User: My target is a carrier domain-containing protein from Ktedonobacterales: MLHRDEIIKRLQIYVEQQVLDGRSHGVDEDTPLLEWGIINSMEMVRLLAFLREQFQVDIPPDKMVAAHFANLASIADLVLKTASEQRV
My starting minibinder is: SASIIYRLIRILSNEEGVEELKKEFKNATDEELTDFELLLVWFYDDLDDAVEYGIVDEEEAKELKRRILELKDEIDRILEERRRKRRKKKKKKK

Predicted starting complex, target first:
């Protein structure tokens, strides 16, 4: 089982490499991904696939809300919560 | 869950549903638009399963995906414009 810090680290690498294509540095766990437009809707589709592949979580529709995807910290918390609910 | 996917299929099955949603976007808050966009992202991803389980056929799914992308693009455009307006107001404040 991955710890929260490791999930954030993998998400950070993903965002910097796959979304920003190495053009920007300094994305941290509190960077407002949605508010600043860093992740658009198509990038969100790819992010969901990444979460399934890396963390084995399928985010349910009732958790598809802005607060859960606002930054890397909130996405990591969403991954942990969803994983605990799906392992039961 | 299942009721959400059937509701979205019904609304997005024709151009009138898409156009009615676009009219509502102008009056929605950033949070409301973002929440709906996230639901559209989920629906886009879930349509492959809907085809597999026979809820829609491949041609219906293709058209639904196209309409989802149209709505997502409209929301992205509105949110970007609202971000630009906030930046202009911030620069004028002195």
């Amino acid at each position: 089982m991955l710890h929260r810090d490791e999930i954030i680290k993998r998400l950070q690498i993903y965002v910097e490499q796959q979304v920003l294509d190495g053009r920007s540095h300094g994305v941290d766990e509190d960077t407002p991904l949605l508010e600043w437009g860093i992740i658009n809707s198509m990038e969100m589709v790819r992010l969901l696939a990444f979460l399934r592949e890396q963390f084995q979580v399928d985010i349910p529709p009732d958790k598809m809300v802005a607060a859960h995807f606002a930054n890397l910290a909130s996405i990591a918390d969403l991954v942990l919560k969803t994983a605990s609910e799906q392992r039961v | 869950s299942a009721s959400i996917i059937y509701r979205l299929i019904r609304i997005l099955s024709n151009e009138e549903g898409v156009e009615e949603l676009k009219k509502e976007f102008k009056n929605a808050t950033d949070e409301e638009l973002t929440d709906f966009e996230l639901l559209l992202v989920w629906f886009y991803d879930d349509l492959d399963d809907a085809v597999e389980y026979g809820i829609v056929d491949e041609e219906e799914a293709k058209e639904l995906k196209r309409r989802i992308l149209e709505l997502k693009d409209e929301i992205d455009r509105i949110l970007e414009e609202r971000r630009r307006k906030r930046r202009k107001k911030k620069k004028k404040k002195k």
How does it sit?

Reply: All structures and binding effects here are computed, not measured. The binder's third helix lays L38, V41 and W42 on a largely hydrophobic target patch that includes M44, L48, P61 and M64. Its fourth helix adds hydrogen bonds through D76 and R83. Each variant is compared with the best design so far, initially this one.

User: Binder R83 hydrogen-bonds to the target's L34 backbone and rests against W36. What's the effect of R83H?

Reply: Negative, by prediction. No reliable pose emerges, perhaps because histidine cannot reach that backbone.

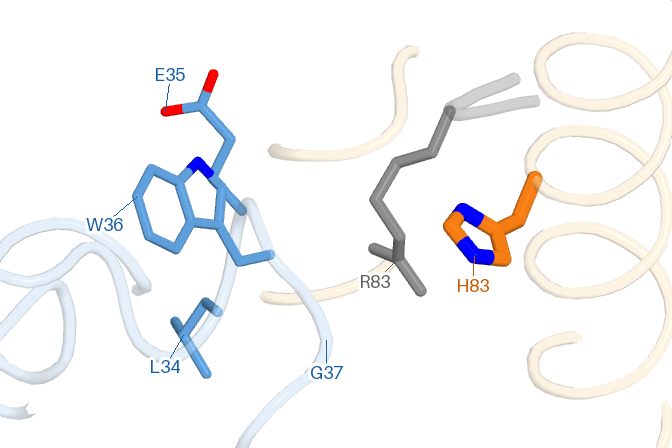
R83H, with the old side chain gray, the new orange, and target L34, E35, W36 and G37 blue. Here and below, any dashes link polar atoms that lie close in one sampled model; a bond that most other predictions lack is treated as absent in the text.

User: Binder L38 touches target M44, M64, V65 and F69, while V41 touches target S41, M44, V45 and L48. Does L38I with V41A attach better?

Reply: No, it is predicted to attach less well, with its placement uncertain. Central packing probably suffers, though either edit could be responsible.

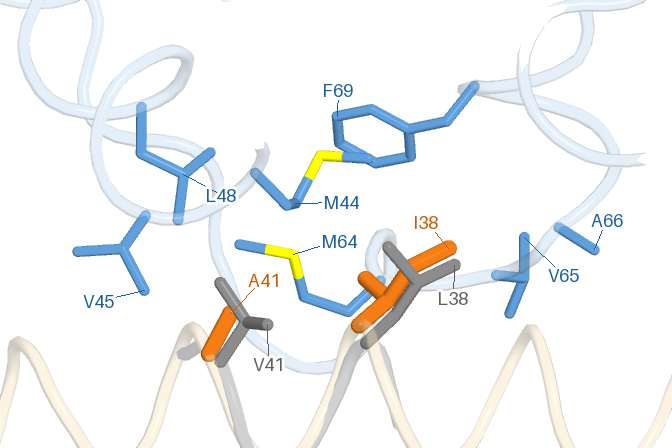
L38I and V41A among target M44, V45, L48, M64 and F69.

User: Binder D76 hydrogen-bonds to target S41. Does D76Y hurt?

Reply: Yes, it hurts predicted binding. The pose is unresolved, and tyrosine may be too bulky to preserve that bond.

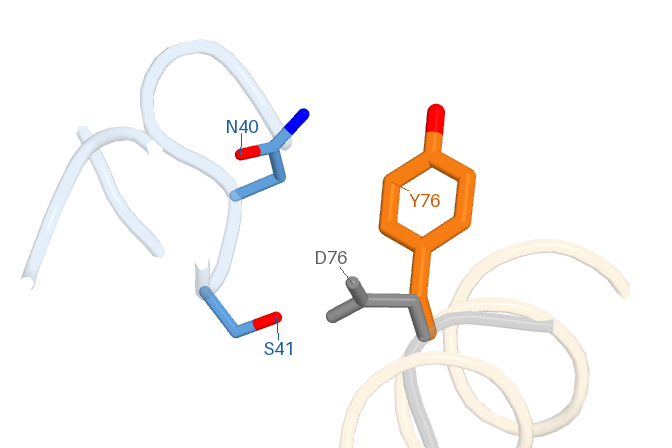
D76Y beside target N40 and S41.

User: Third-helix L39 grazes target P61 and M64. Is L39V a gain-of-binding variant?

Reply: No, it loses predicted binding and has no dependable pose. Such light contacts explain little, though valine generally suits helices less well.

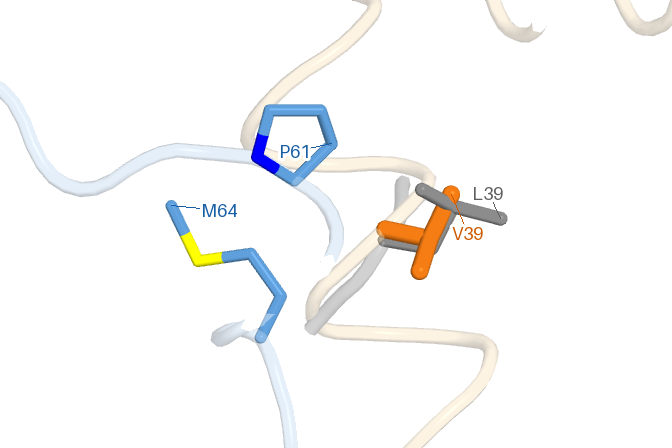
L39V near target P61 and M64.

User: Binder W42 lies against target P61 and M64. How does W42T alter recognition?

Reply: Modelled recognition worsens. No clear placement emerges, and threonine probably covers too little of this hydrophobic surface.

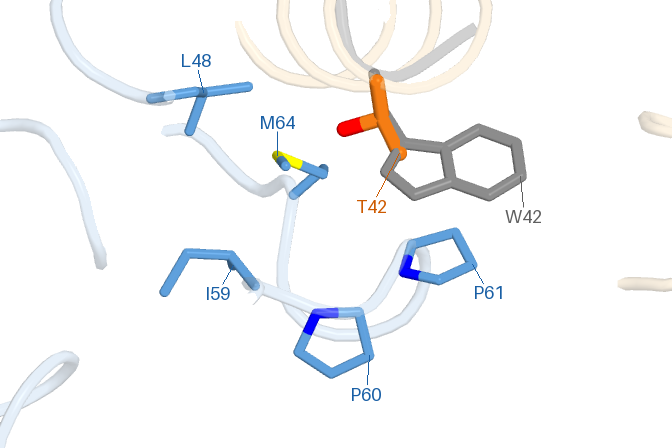
W42T facing target I59, P61 and M64.

User: Fourth-helix L69 brushes target M42, and D76 bonds to target S41. What would you expect from L69M with D76E?

Reply: Expect weaker binding, likely. The pose is uncertain. Glutamate's extra length might misplace the hydrogen bond, but the edits aren't separated.

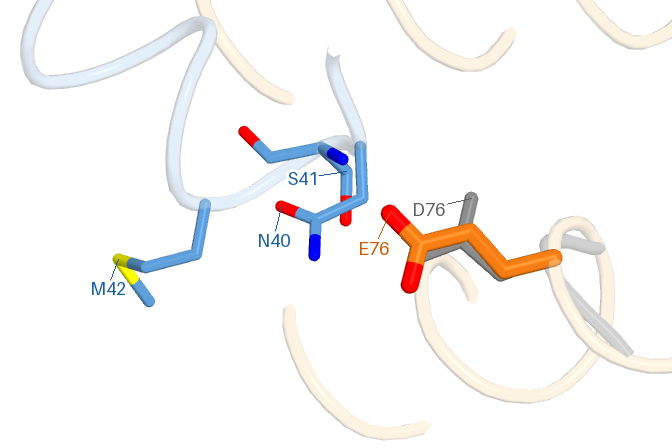
D76E beside target N40, S41 and M42.

User: What's the effect of L38Y, replacing the leucine against target M44, M64, V65 and F69?

Reply: Negative, in the prediction, with no trustworthy pose. This hydrophobic hollow may not accommodate a large ring with a hydroxyl.

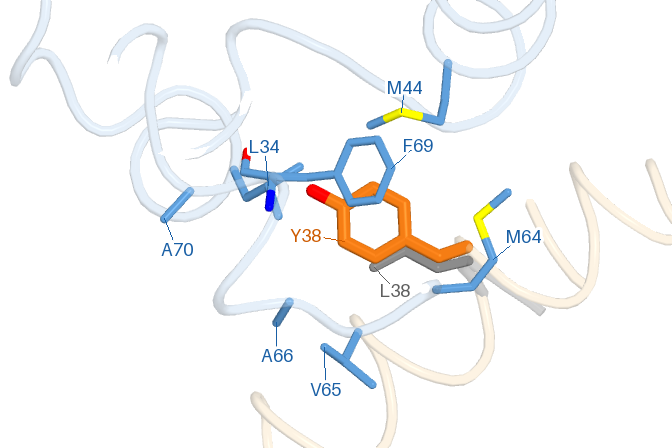
L38Y among target M44, M64, V65 and F69.

User: In the third helix, T34 touches target A66, while F36 has no lasting target contact. Does T34M with F36L attach better?

Reply: Yes, it is predicted to attach better, and both edits carry forward. Binder M34 keeps target A66 and also reaches target L34. Its longer, nonpolar side chain plausibly extends the hydrophobic interface, although F36L may contribute indirectly.

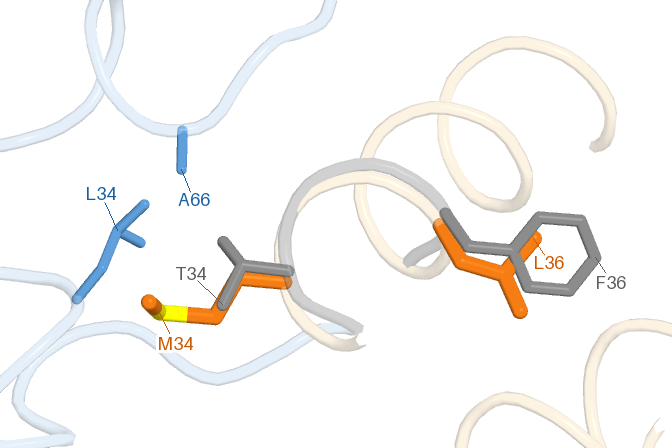
T34M and F36L with target L34 and A66.

User: Does W42Y hurt, where tryptophan meets target P61 and M64?

Reply: Yes, it greatly hurts predicted binding. Placement becomes unreliable, suggesting that a smaller aromatic cannot replace tryptophan's broad double ring.

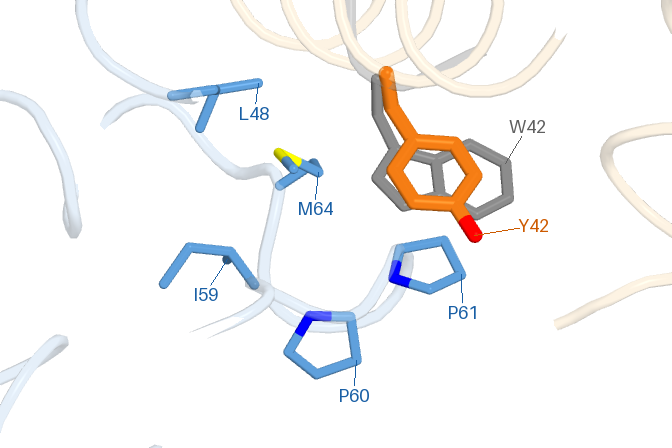
W42Y facing target I59, P61 and M64.

User: Binder S1, in a terminal loop, skims target P61. R83 bonds to the target's L34 backbone and touches W36 and G37. Does S1P with R83D gain binding?

Reply: No, the predicted loss is large, with no settled pose. Aspartate probably cannot replace arginine's contacts, though S1P's share is unknown.

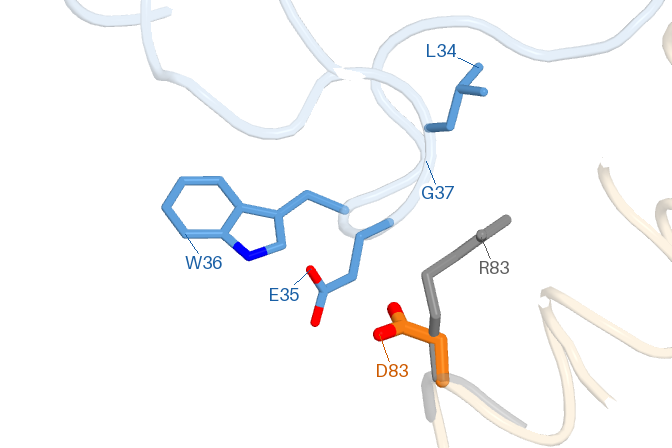
R83D near target L34, E35, W36 and G37.

User: Third-helix D35 touches target V65 and hydrogen-bonds to the target's A66 backbone. How does D35N alter recognition?

Reply: Predicted recognition is essentially unchanged, so D35 stays. Asparagine keeps both contacts, suggesting that accepting the hydrogen bond matters more than carrying a charge.

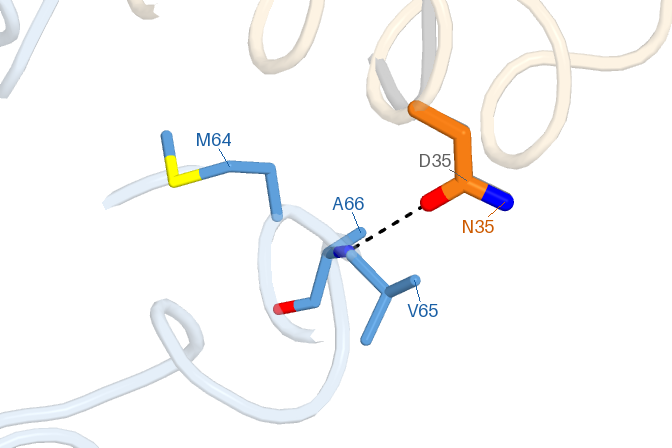
D35N beside target V65 and A66.

User: What would you expect from D35L, at those same contacts?

Reply: Expect much weaker binding. No convincing pose emerges. Unlike aspartate and asparagine, leucine has no side-chain oxygen to accept the backbone hydrogen bond, which probably explains the difference.

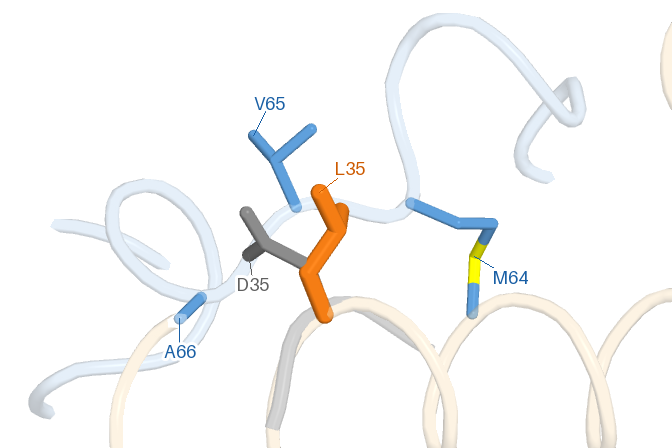
D35L beside target V65 and A66.

User: Third-helix D45 forms a salt bridge with target R52. What's the effect of D45N?

Reply: Positive, by prediction, so it joins the best design so far. N45 touches target V45 and hydrogen-bonds to its backbone, while binder D49 takes over the salt bridge. Asparagine can donate a hydrogen bond, so the binder apparently gains one without sacrificing charge pairing.

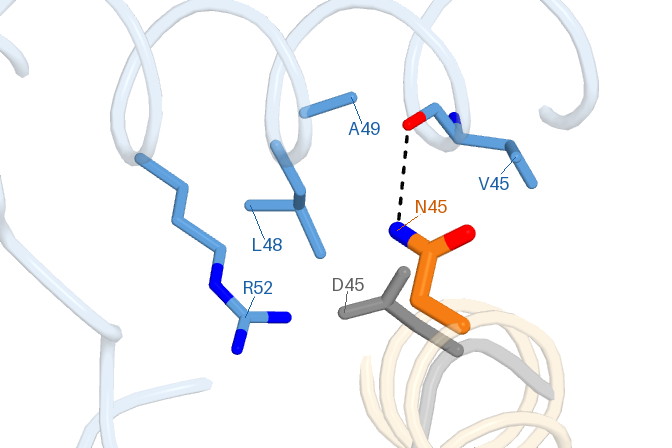
D45N near target V45, A49 and R52.

User: Binder L38 now touches target A66 alongside its earlier partners, and third-helix Y44 rests on target V45. Does L38M with Y44L attach better?

Reply: No, it is predicted to attach far less well. M38 loses target A66, and L44 only grazes target V45. Binder I4 also loses target P61, and binder M34 loses target A66. Packing seems to loosen broadly, though neither edit is isolated.

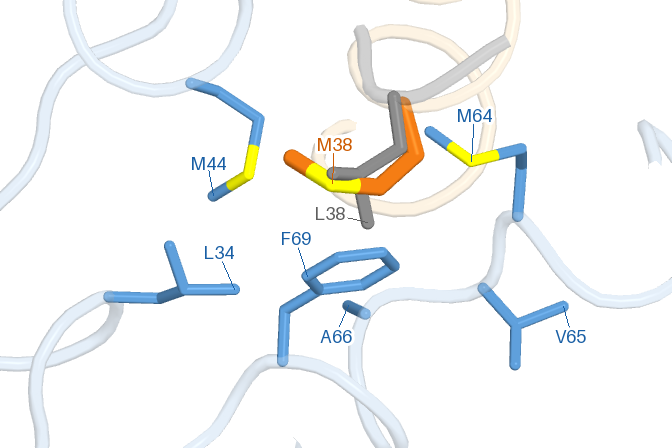
L38M among target M44, M64, A66 and F69.

User: Binder W42 now bonds to the target's I59 backbone besides touching P61 and M64. Fourth-helix K88 makes no steady contact. Does W42F with K88R hurt?

Reply: Yes, it severely hurts predicted binding, leaving the pose undetermined. Phenylalanine lacks tryptophan's breadth and hydrogen-bond donor, a plausible cause, although K88R cannot be excluded.

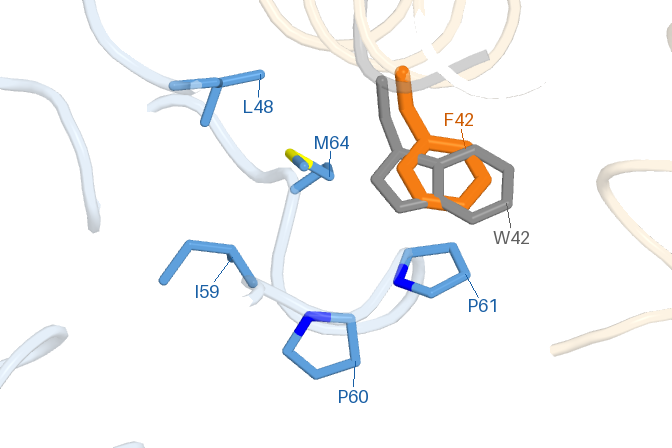
W42F facing target I59, P61 and M64.

User: Binder R83 now bonds to the backbones of target L34 and E35, still touching W36 and G37. Is R83D alone a gain-of-binding variant?

Reply: No, predicted binding falls sharply, without a reliable pose. Backbone carbonyls likely favor arginine's long reach and hydrogen-bond donors, and aspartate offers neither.

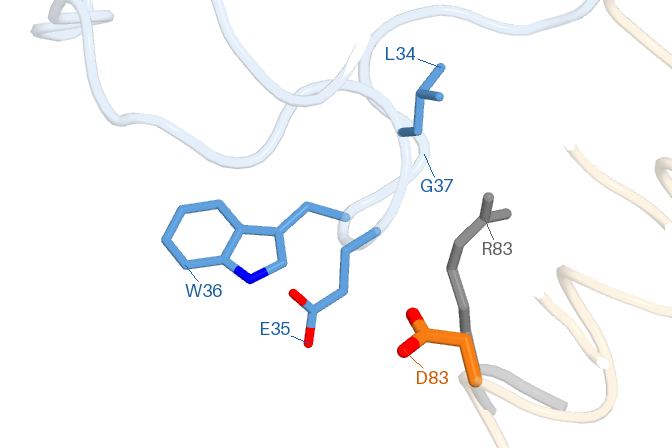
R83D beside target L34, E35, W36 and G37.

User: Third-helix E37 touches and hydrogen-bonds to target S41, and D49 pairs with target R52. How does E37K with D49E alter recognition?

Reply: Modelled recognition worsens greatly, and placement is unclear. Reversing the charge may disrupt the serine contact, or the longer acid may fit the salt bridge poorly.

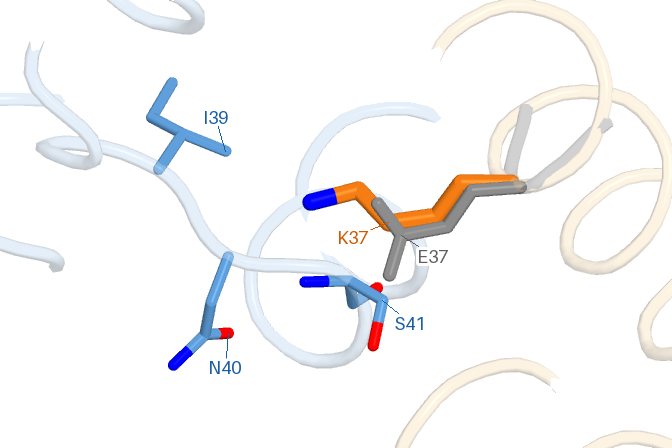
E37K near target I39, N40 and S41.

User: What would you expect from L38I alone, where leucine meets target M44, M64, V65, A66 and F69?

Reply: Expect far weaker binding, with no dependable pose. Isoleucine matches leucine's size but branches nearer the backbone, so shape appears crucial here.

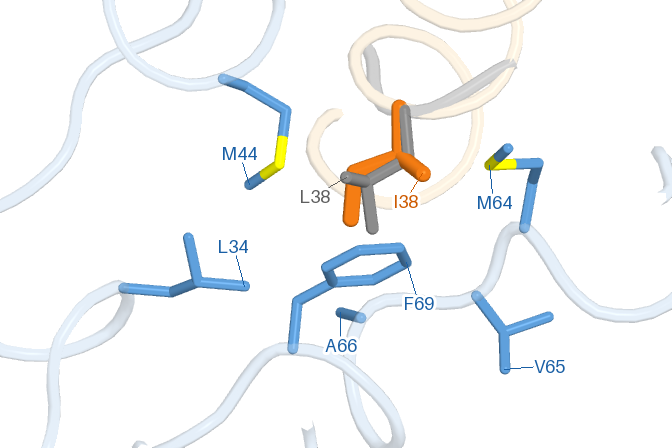
L38I among target M44, M64, V65 and F69.

User: Fourth-helix K72 touches and hydrogen-bonds to target S41. What's the effect of K72M?

Reply: Strongly positive, by prediction, and it is kept. M72 still touches target S41 without the hydrogen bond. Binder L69 now settles against target M42, while binder I4 loses target P61. Methionine may preserve lysine's packing while avoiding the cost of partly burying a charge.

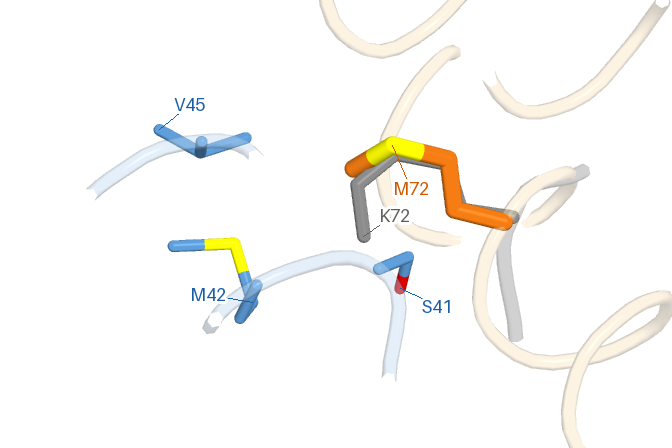
K72M beside target S41, M42 and V45.

User: Which design is best overall?

Reply: The one carrying T34M, F36L, D45N and K72M, which has a confidently modelled interface and is predicted to bind far better than the start: SASIIYRLIRILSNEEGVEELKKEFKNATDEELMDLELLLVWFYNDLDDAVEYGIVDEEEAKELKRRILELMDEIDRILEERRRKRRKKKKKKK

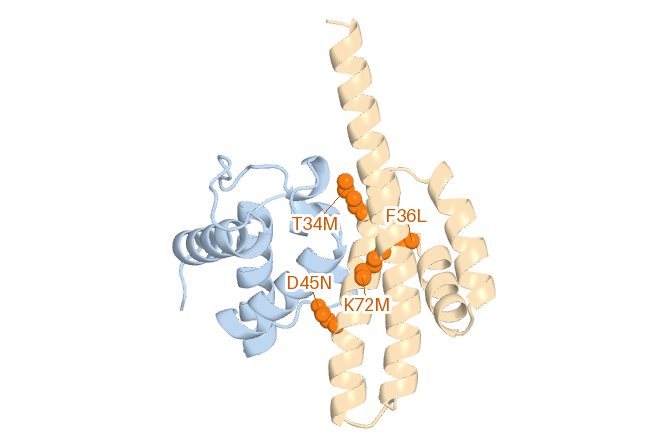
The final complex, with the target pale blue, the binder pale orange, and side chains changed from the start as orange spheres.

User: What does this target want from a binder?

Reply: The predictions favor a closely fitted hydrophobic centre on the binder's third helix: leucine at 38 against target M44, M64 and F69, and tryptophan at 42 over target P61, supported by binder V41 and Y44. Methionine suits binder position 72, and possibly 34, whose edit comes only with F36L.

Around that centre, they favor hydrogen bonds to the target's backbone, from aspartate or asparagine at binder position 35, asparagine at 45 and arginine at 83. Binder D76 bonds to target S41, and binder D49 pairs with target R52.

They disfavor reshaping binder L38, shrinking W42 or L39, shortening R83, making position 35 nonpolar, or putting a bulky ring at 76.